The target is a pectinesterase inhibitor domain-containing protein from Cucumis.

Target sequence: MISSNLNFGVFLFGFLLSNNVIPLNADTILSNIDTLASNICPQTSNPSFCASILENANNIDLKALIAYSLKLAHTNAGKSMTLAKALAVLTTNTLLKKQYLFCFENYDEAMCDIEKAKNDLVFGDYSGVNLAISDAMMIADDCHDSFKQPLKDMSLLPNNTKMLKDIYSIILVISSILPKNI

Starting nanobody, numbered sequentially along the chain: QVQLQESGGGLVQAGDSLRLSCAASGRTSDIVLIGWFRQAPGKEREFVAGIFESSGSTHYADFVKGRFTISRDNVKNTVYLQMNSLKPEDTAVYYCAAVARGAGSSPDNLVDYWGQGTQVTVSS

This is the structural model for those sequences.
């Protein structure tokens, strides 16, 4: 499984300029996930999280890594959407309830963006993936920035939102370095 | 879909206790929040208590905090409301309610699933 060598060629060139990286051989190819993580994850919002996600995917194909991350984002965005709805059910404060409803609607829209990104990925439109996930990231920022006073369960929503943004960051980095097509 | 079935309602005297049960069936793994609302005659439904399935975190309306306890049995997919020190103003139909993933949504319909309700009557 060496079909992604063109992408690794770019990473190896970058490594030679800035790192004490062991030269490639058969054993190095088998550990390419760690090399890929060292090149990509520092550019993400949470490098240690990025490294763990790439290790769990256990796949050096960048398209496959985006697909894995989109699956995680879809699950997390749906969870965040439903959590926002649940929090709106619990709260009696009218202003806070509106803030949770705002988040619910924003994450509902983010689910659409993630589905569009999944479709764009199928057609190799990495610029489309990047654009859709950039929109989803902006929506998450809008919801996150609107909260001023958490209820007991509000701590769960910010944590879920942070994880979602960390997943989006991985997708944005990878989709920006893949070859463009029409 | 999720189906919710309440039981345990009845007629009691002020100061008495009751335990309500809500059995959930169907796609219960999609439930995020499950709990209880109540509706007194001539009033709107109001939140009573809820429990988050993932964390087990419990939440109570101010008027019932300290007297009611919500709990769950994950093996039986059943949620309980232990109601102690009941007052005449607790008289209402009690509804089990759930918020679930993938149920579709509208700002006007935040609760995705309702039970049929169980009557609790507290005489003075």

All structures and outcomes here are computed predictions, with no experimental confirmation.

## Round 1: S57R+V111G

In the binder, Ser57 of CDR2 has no lasting target contact, while Val111 of CDR3 rests against the target's Val89. The S57R+V111G variant is predicted to be far less able to bind, and the starting design stays. No reliable bound arrangement emerges. Glycine may remove hydrophobic support and slacken CDR3, but the arginine could also be responsible.

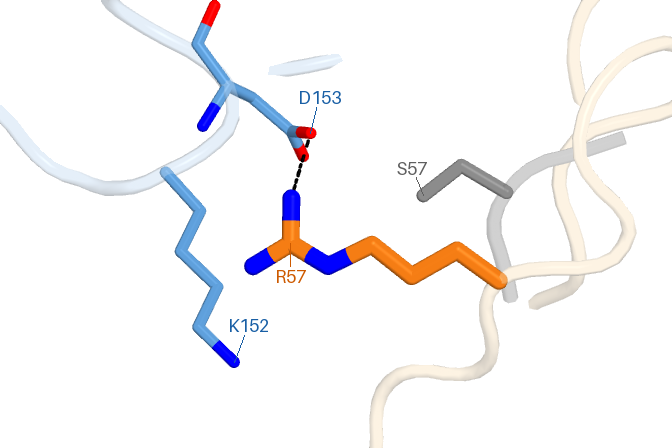
S57R near target Lys152 and Asp153, with the old side chain gray, the new one orange and target residues blue. These views use one predicted model apiece and draw its polar contacts as dashes; some don't hold up in repeat predictions, and the text doesn't count them.

## Round 2: H59T+S105P+L110K

The binder's His59, in CDR2, touches target Leu90. In CDR3, Ser105 hydrogen-bonds to target Lys85 and meets Phe104, and Leu110 lies against target Lys85, Ala88, Val89 and Leu101. Under these mutations, the predicted interface becomes much weaker, so they are dropped. The binder cannot be placed with confidence. Plausibly, lysine brings charge into a greasy patch beside another lysine, while proline removes a hydrogen-bonding side chain.

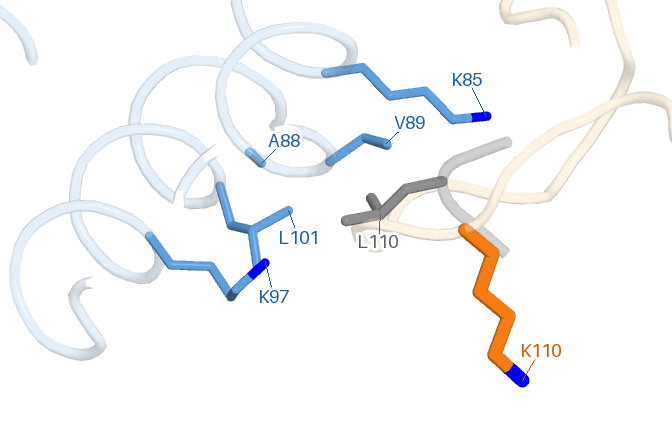
L110K with target Lys85, Ala88, Val89, Lys97 and Leu101.

## Round 3: L33M+S57D

The binder's Leu33, in CDR1, covers target Ala86, Val89 and Leu90; its Ser57 makes no regular contact. If L33M+S57D is introduced, binding is expected to weaken, and the starting design remains. Methionine reaches the same residues, aspartate finds no partner, and the binder's Ser105 loses target Phe104. These small differences do not clearly explain the decline.

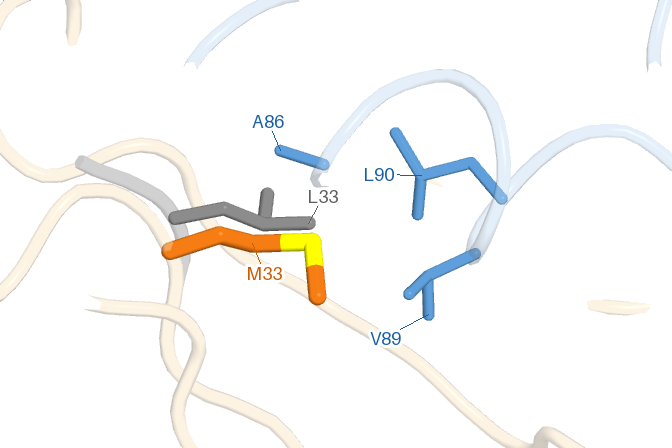
L33M with target Ala86, Val89 and Leu90.

## Round 4: F52L

The binder's Phe52, in CDR2, lies across Leu83, Ala86 and Leu90 on a target helix. In the prediction, the F52L variant binds more strongly and becomes the best design so far. Leucine keeps target Leu83 and Leu90 but gives up Ala86. Added contact therefore cannot explain the gain; a smaller, branched side chain may simply fit better against the target's leucines.

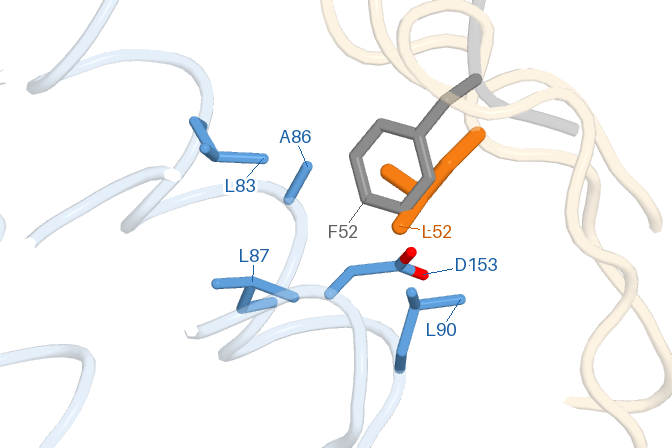
F52L with target Leu83, Ala86, Leu87, Leu90 and Asp153.

## Round 5: R101H+S105R

In the binder's CDR3, Arg101 leans on target Thr82 and Ser105 hydrogen-bonds to target Lys85. With R101H+S105R, the modelled grip tightens, and both mutations are carried forward with F52L.

His101 keeps target Thr82 and adds Lys79. Arg105 trades the Lys85 bond for salt bridges to target Asp108 and Glu115, a hydrogen bond to the Asp108 backbone, and contact with Met81. A long, positive side chain suits this acidic patch, and removing Arg101 may ease repulsion near the target's lysines. The mutations' separate shares are unknown.

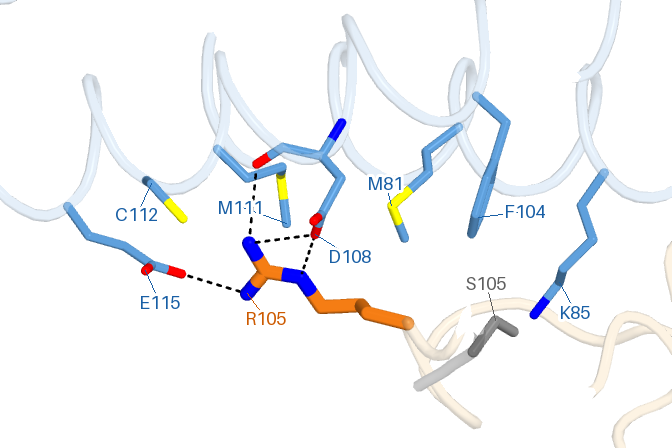
S105R with target Met81, Lys85, Phe104, Asp108 and Glu115.

## Round 6: V99L+R105L

The binder's Val99, in CDR3, sits against target Lys85 and Ala86, while its Arg105 bridges to target Asp108 and Glu115. The V99L+R105L variant is predicted to be much less able to bind and is set aside. Leu99 keeps valine's partners, but Leu105 retains only target Met81. The binder's Phe47 gains target Val89, and its His101 loses Thr82. The missing salt bridges are a likely cause, though extra bulk at position 99 may contribute.

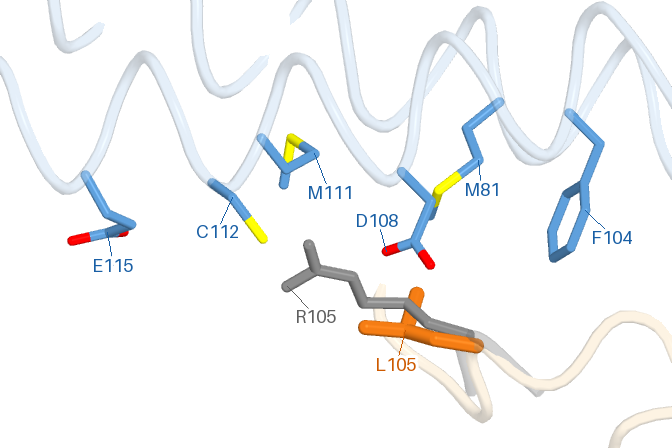
R105L with target Met81, Asp108 and Glu115.

## Round 7: A100S+R105H+D112A

In the binder's CDR3, Ala100 grazes target Thr82, Arg105 holds the acidic patch, and Asp112 forms a salt bridge with target Lys85. Under these mutations, the computed interface weakens sharply, and none is kept. His105 only brushes target Met81 and Phe104, and Ala112 has no regular partner. Ser100 gains a backbone hydrogen bond to target Lys85 and Val99 reaches Val89, apparently too little to offset the lost charge pairs.

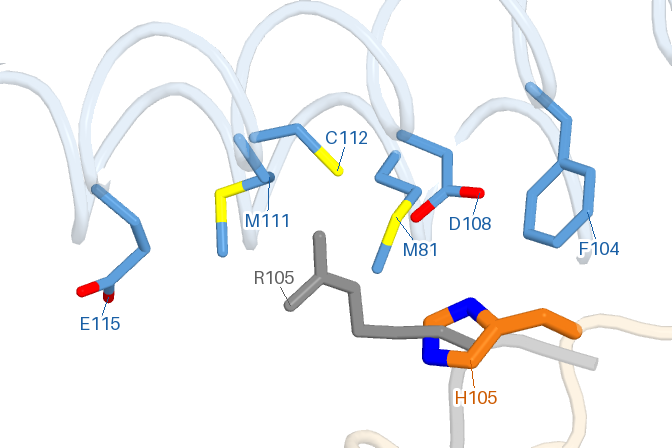
R105H with target Met81, Phe104, Asp108 and Glu115.

## Round 8: L52W+R105G

The binder's Leu52 rests mainly on target Leu90, and its Arg105 engages target Met81, Asp108 and Glu115. If L52W+R105G is introduced, binding is predicted to weaken, so the round 5 design stays. Tryptophan spreads over target Leu83, Ala86, Leu87 and Leu90, and the binder's Pro107 gains Glu105, but glycine forfeits the salt bridges. The wider hydrophobic contact seems unable to replace them; tryptophan's own effect is unresolved.

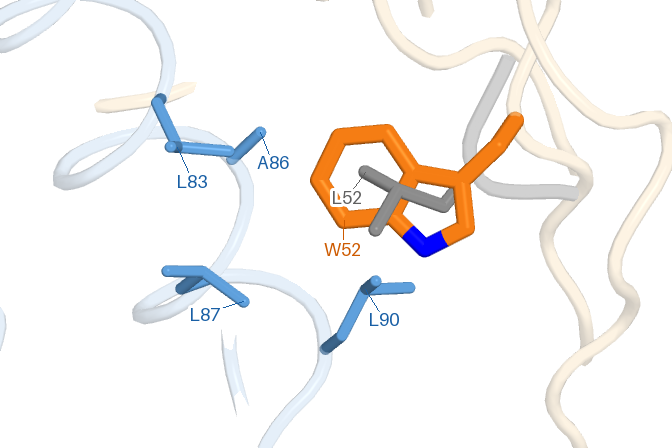
L52W with target Leu83, Ala86, Leu87 and Leu90.

## Round 9: L52Y+V99A+P107Y

The binder's Leu52 touches target Leu90, its Val99 meets Lys85 and Ala86, and its Pro107, in CDR3, skims Phe104. This variant is modelled to bind far less strongly than the best design so far and is discarded. With no trustworthy pose, contacts cannot explain the result. Reduced packing at position 99, a hydroxyl among the target's leucines and the loss of proline's rigidity are all candidates.

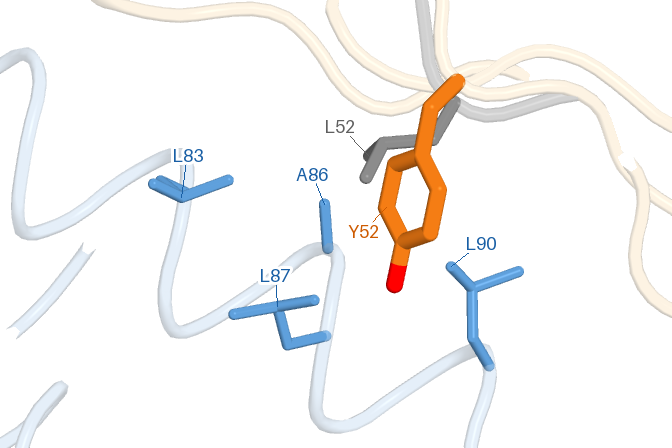
L52Y laid onto the earlier design's pose, with target Leu83, Ala86, Leu87 and Leu90.

## Round 10: V99T+L110V

The binder's Val99 contacts target Lys85 and Ala86, and its Leu110 spans target Lys85, Val89 and Leu101. With V99T+L110V, the predicted grip loosens, and neither mutation is kept. Threonine loses target Ala86, and the shorter valine no longer reaches Leu101. Both changes probably thin the hydrophobic packing around target Lys85.

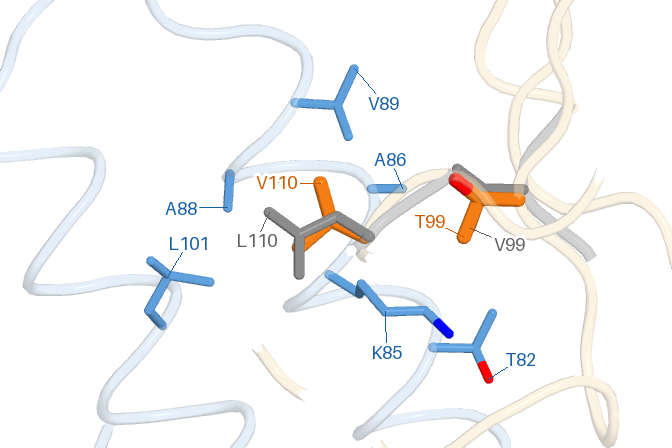
V99T+L110V with target Lys85, Ala86, Val89 and Leu101.

## Round 11: V99T+L110W

The same binder residues change: Val99 beside target Lys85 and Ala86, and Leu110 against target Lys85, Val89 and Leu101. The V99T+L110W variant is expected to be far less able to bind and is dropped. Thr99 again keeps only Lys85. Tryptophan exchanges target Val89 for Phe104, while the binder's Arg105 loses Met81 and the Glu115 salt bridge. Since V99T is shared with round 10, the steeper decline points to tryptophan, whose bulk may displace the loop.

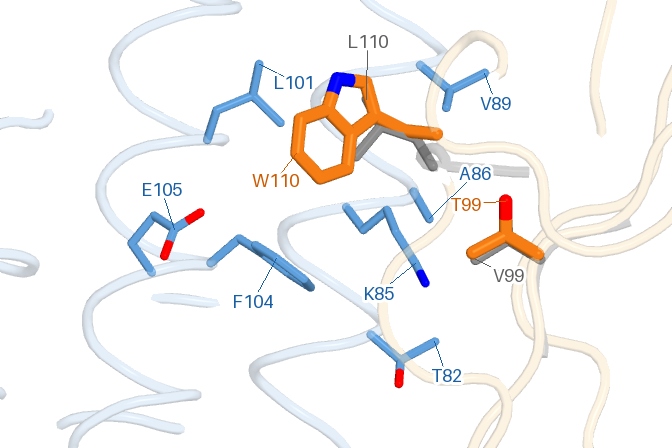
V99T+L110W with target Lys85, Val89, Leu101 and Phe104.

## Round 12: A100P

The binder's Ala100 lies at the edge of target Thr82. Under A100P, the modelled interface becomes weaker, so alanine stays. Proline makes the same faint contact, but the binder's Val99 loses target Ala86 and its His101 loses Thr82. Proline's constrained backbone probably pulls both neighbours out of position.

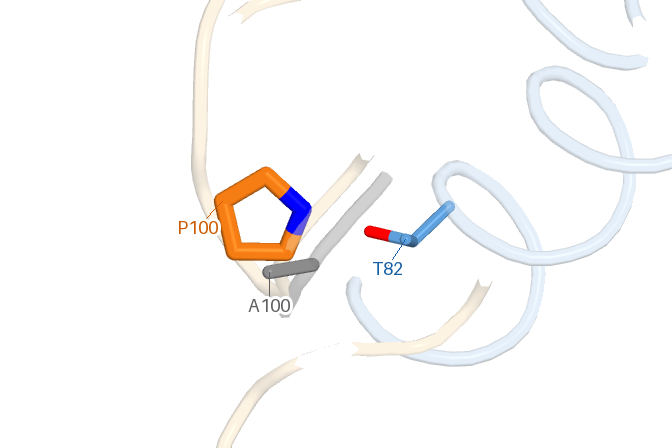
A100P beside target Thr82.

## Round 13: L33V

The binder's Leu33 lies against target Ala86, Val89 and Leu90. If L33V is introduced, predicted binding stays about the same, and the mutation is not adopted. Valine loses target Val89, while the binder's neighbouring Val32 picks up Ala86. The two shifts may roughly cancel.

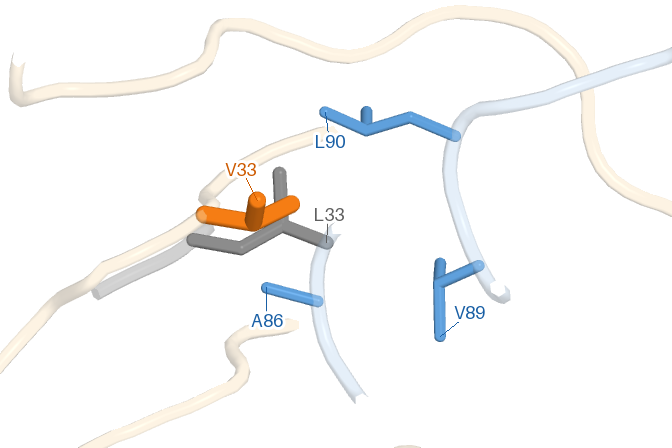
L33V with target Ala86, Val89 and Leu90.

## Round 14: A100L+G102Y

In the binder's CDR3, Ala100 brushes target Thr82 and Gly102 has no consistent partner. The A100L+G102Y variant is computed to bind less strongly than the best design so far and is set aside. Leucine only grazes target Thr82 and Lys85, and tyrosine Thr75 and Thr82. The binder's His59 gains a hydrogen bond to target Asp153, but its His101 loses Thr82. The added bulk may disturb the loop while burying little surface.

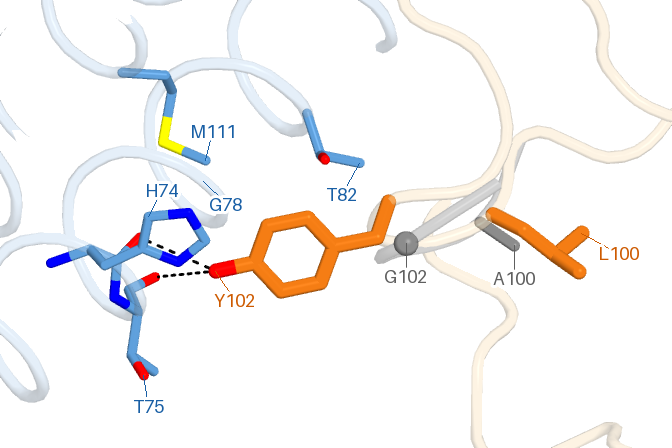
A100L+G102Y with target His74, Thr75, Gly78, Thr82 and Met111.

## Round 15: S54A+V99L+R105Y

The binder's Ser54, in CDR2, skims target Leu156; its Val99 meets Lys85 and Ala86, and its Arg105 pairs with Asp108 and Glu115. With these mutations, the predicted grip loosens greatly, and none is retained. Ala54 and Leu99 keep the earlier contacts, but Tyr105 rests on target Phe104 without salt bridges, and the binder's His101 loses Thr82. Lost charge pairing is again a likely cause, though V99L, shared with round 6, may deepen both declines.

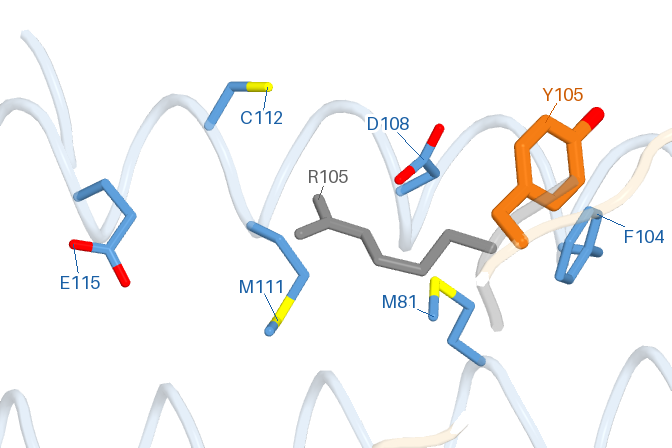
R105Y with target Met81, Phe104, Asp108 and Glu115.

## Round 16: G104S

The binder's Gly104, in CDR3, makes a backbone hydrogen bond to target Lys85. The G104S variant is predicted to be about as able to bind as before and is not carried forward. The bond persists, and serine adds no new partner. A bond made through the backbone can evidently tolerate a small side chain here.

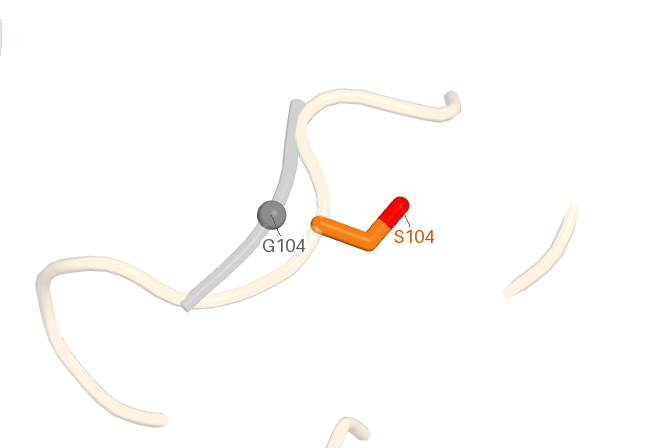
Close-up of G104S, with no target residue near enough to be drawn.

## Round 17: A100S

The binder's Ala100 makes only glancing contact with target Thr82. Under A100S, the computed interface is essentially neither stronger nor weaker, and alanine stays. Serine touches Thr82 just as lightly, probably because it is similarly small. This suggests that the decline in round 7 comes mainly from R105H, D112A or both.

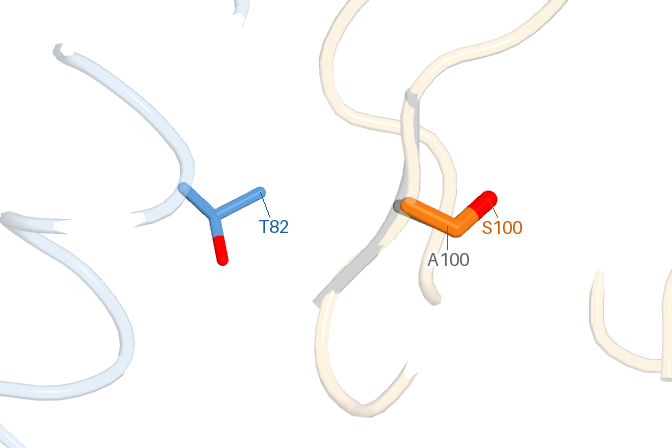
A100S beside target Thr82.

## Round 18: A103G+G104A+P107R

In the binder's CDR3, Ala103 has no lasting contact, Gly104 bonds through its backbone to target Lys85, and Pro107 grazes target Phe104. If A103G+G104A+P107R is introduced, binding is predicted to improve, and all three mutations are kept. Arg107 lies against target Phe104 and Glu105 and forms a salt bridge with the latter. Ala104 preserves the backbone bond, and Gly103 brushes target Lys85. The new charge pair is a plausible reason, though the other mutations may help shape the loop.

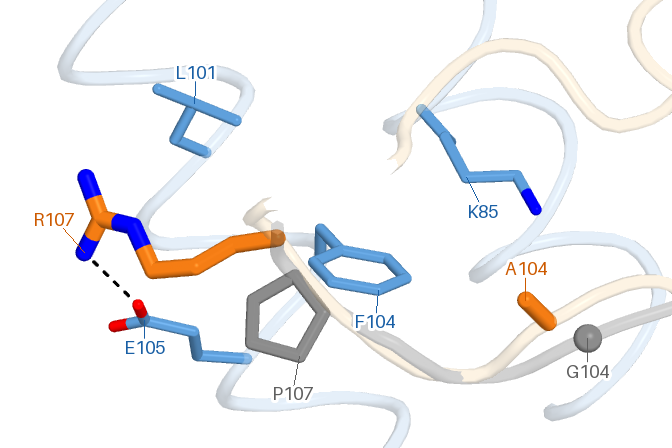
G104A+P107R with target Lys85, Leu101, Phe104 and Glu105.

## The resulting design

The best design overall carries F52L+R101H+A103G+G104A+S105R+P107R. It is predicted to bind far better than the starting nanobody, with a confidently modelled interface.

Final sequence: QVQLQESGGGLVQAGDSLRLSCAASGRTSDIVLIGWFRQAPGKEREFVAGILESSGSTHYADFVKGRFTISRDNVKNTVYLQMNSLKPEDTAVYYCAAVAHGGARSRDNLVDYWGQGTQVTVSS

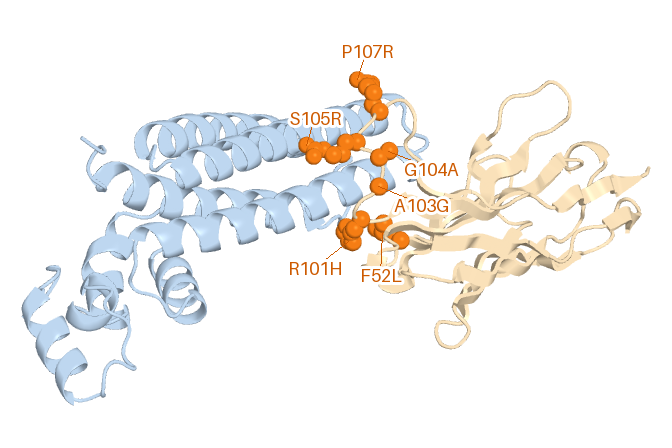
The whole final complex, with the target pale blue, the binder pale orange and side chains that differ from the start as orange spheres.

## What this target wants

The predictions favor hydrophobic cover over the target's helical Leu83, Ala86, Val89 and Leu90. The binder supplies it through Val32, Leu33, Leu52, His59 and Val99, with framework Phe37 and Phe47. Leucine is preferred to phenylalanine at binder position 52, and valine is tolerated at 33. Leucine at binder position 110 reaches both target Val89 and Leu101; variants with valine, tryptophan or lysine there all fare worse, though each carries other mutations.

They also favor matched charges. Binder Arg105 pairs with target Asp108 and Glu115, and binder Arg107 with target Glu105. Every variant that replaces Arg105 has weaker predicted binding, although it is never changed alone. Target Lys85 is held by a salt bridge from binder Asp112 and a backbone hydrogen bond from binder position 104, where glycine, serine and alanine all fit.

Finally, the predictions favor keeping binder His101 against target Lys79 and Thr82, with a small residue such as alanine or serine at binder position 100. They argue against proline at 100, added bulk flanking His101, and giving up the salt bridges for more hydrophobic contact.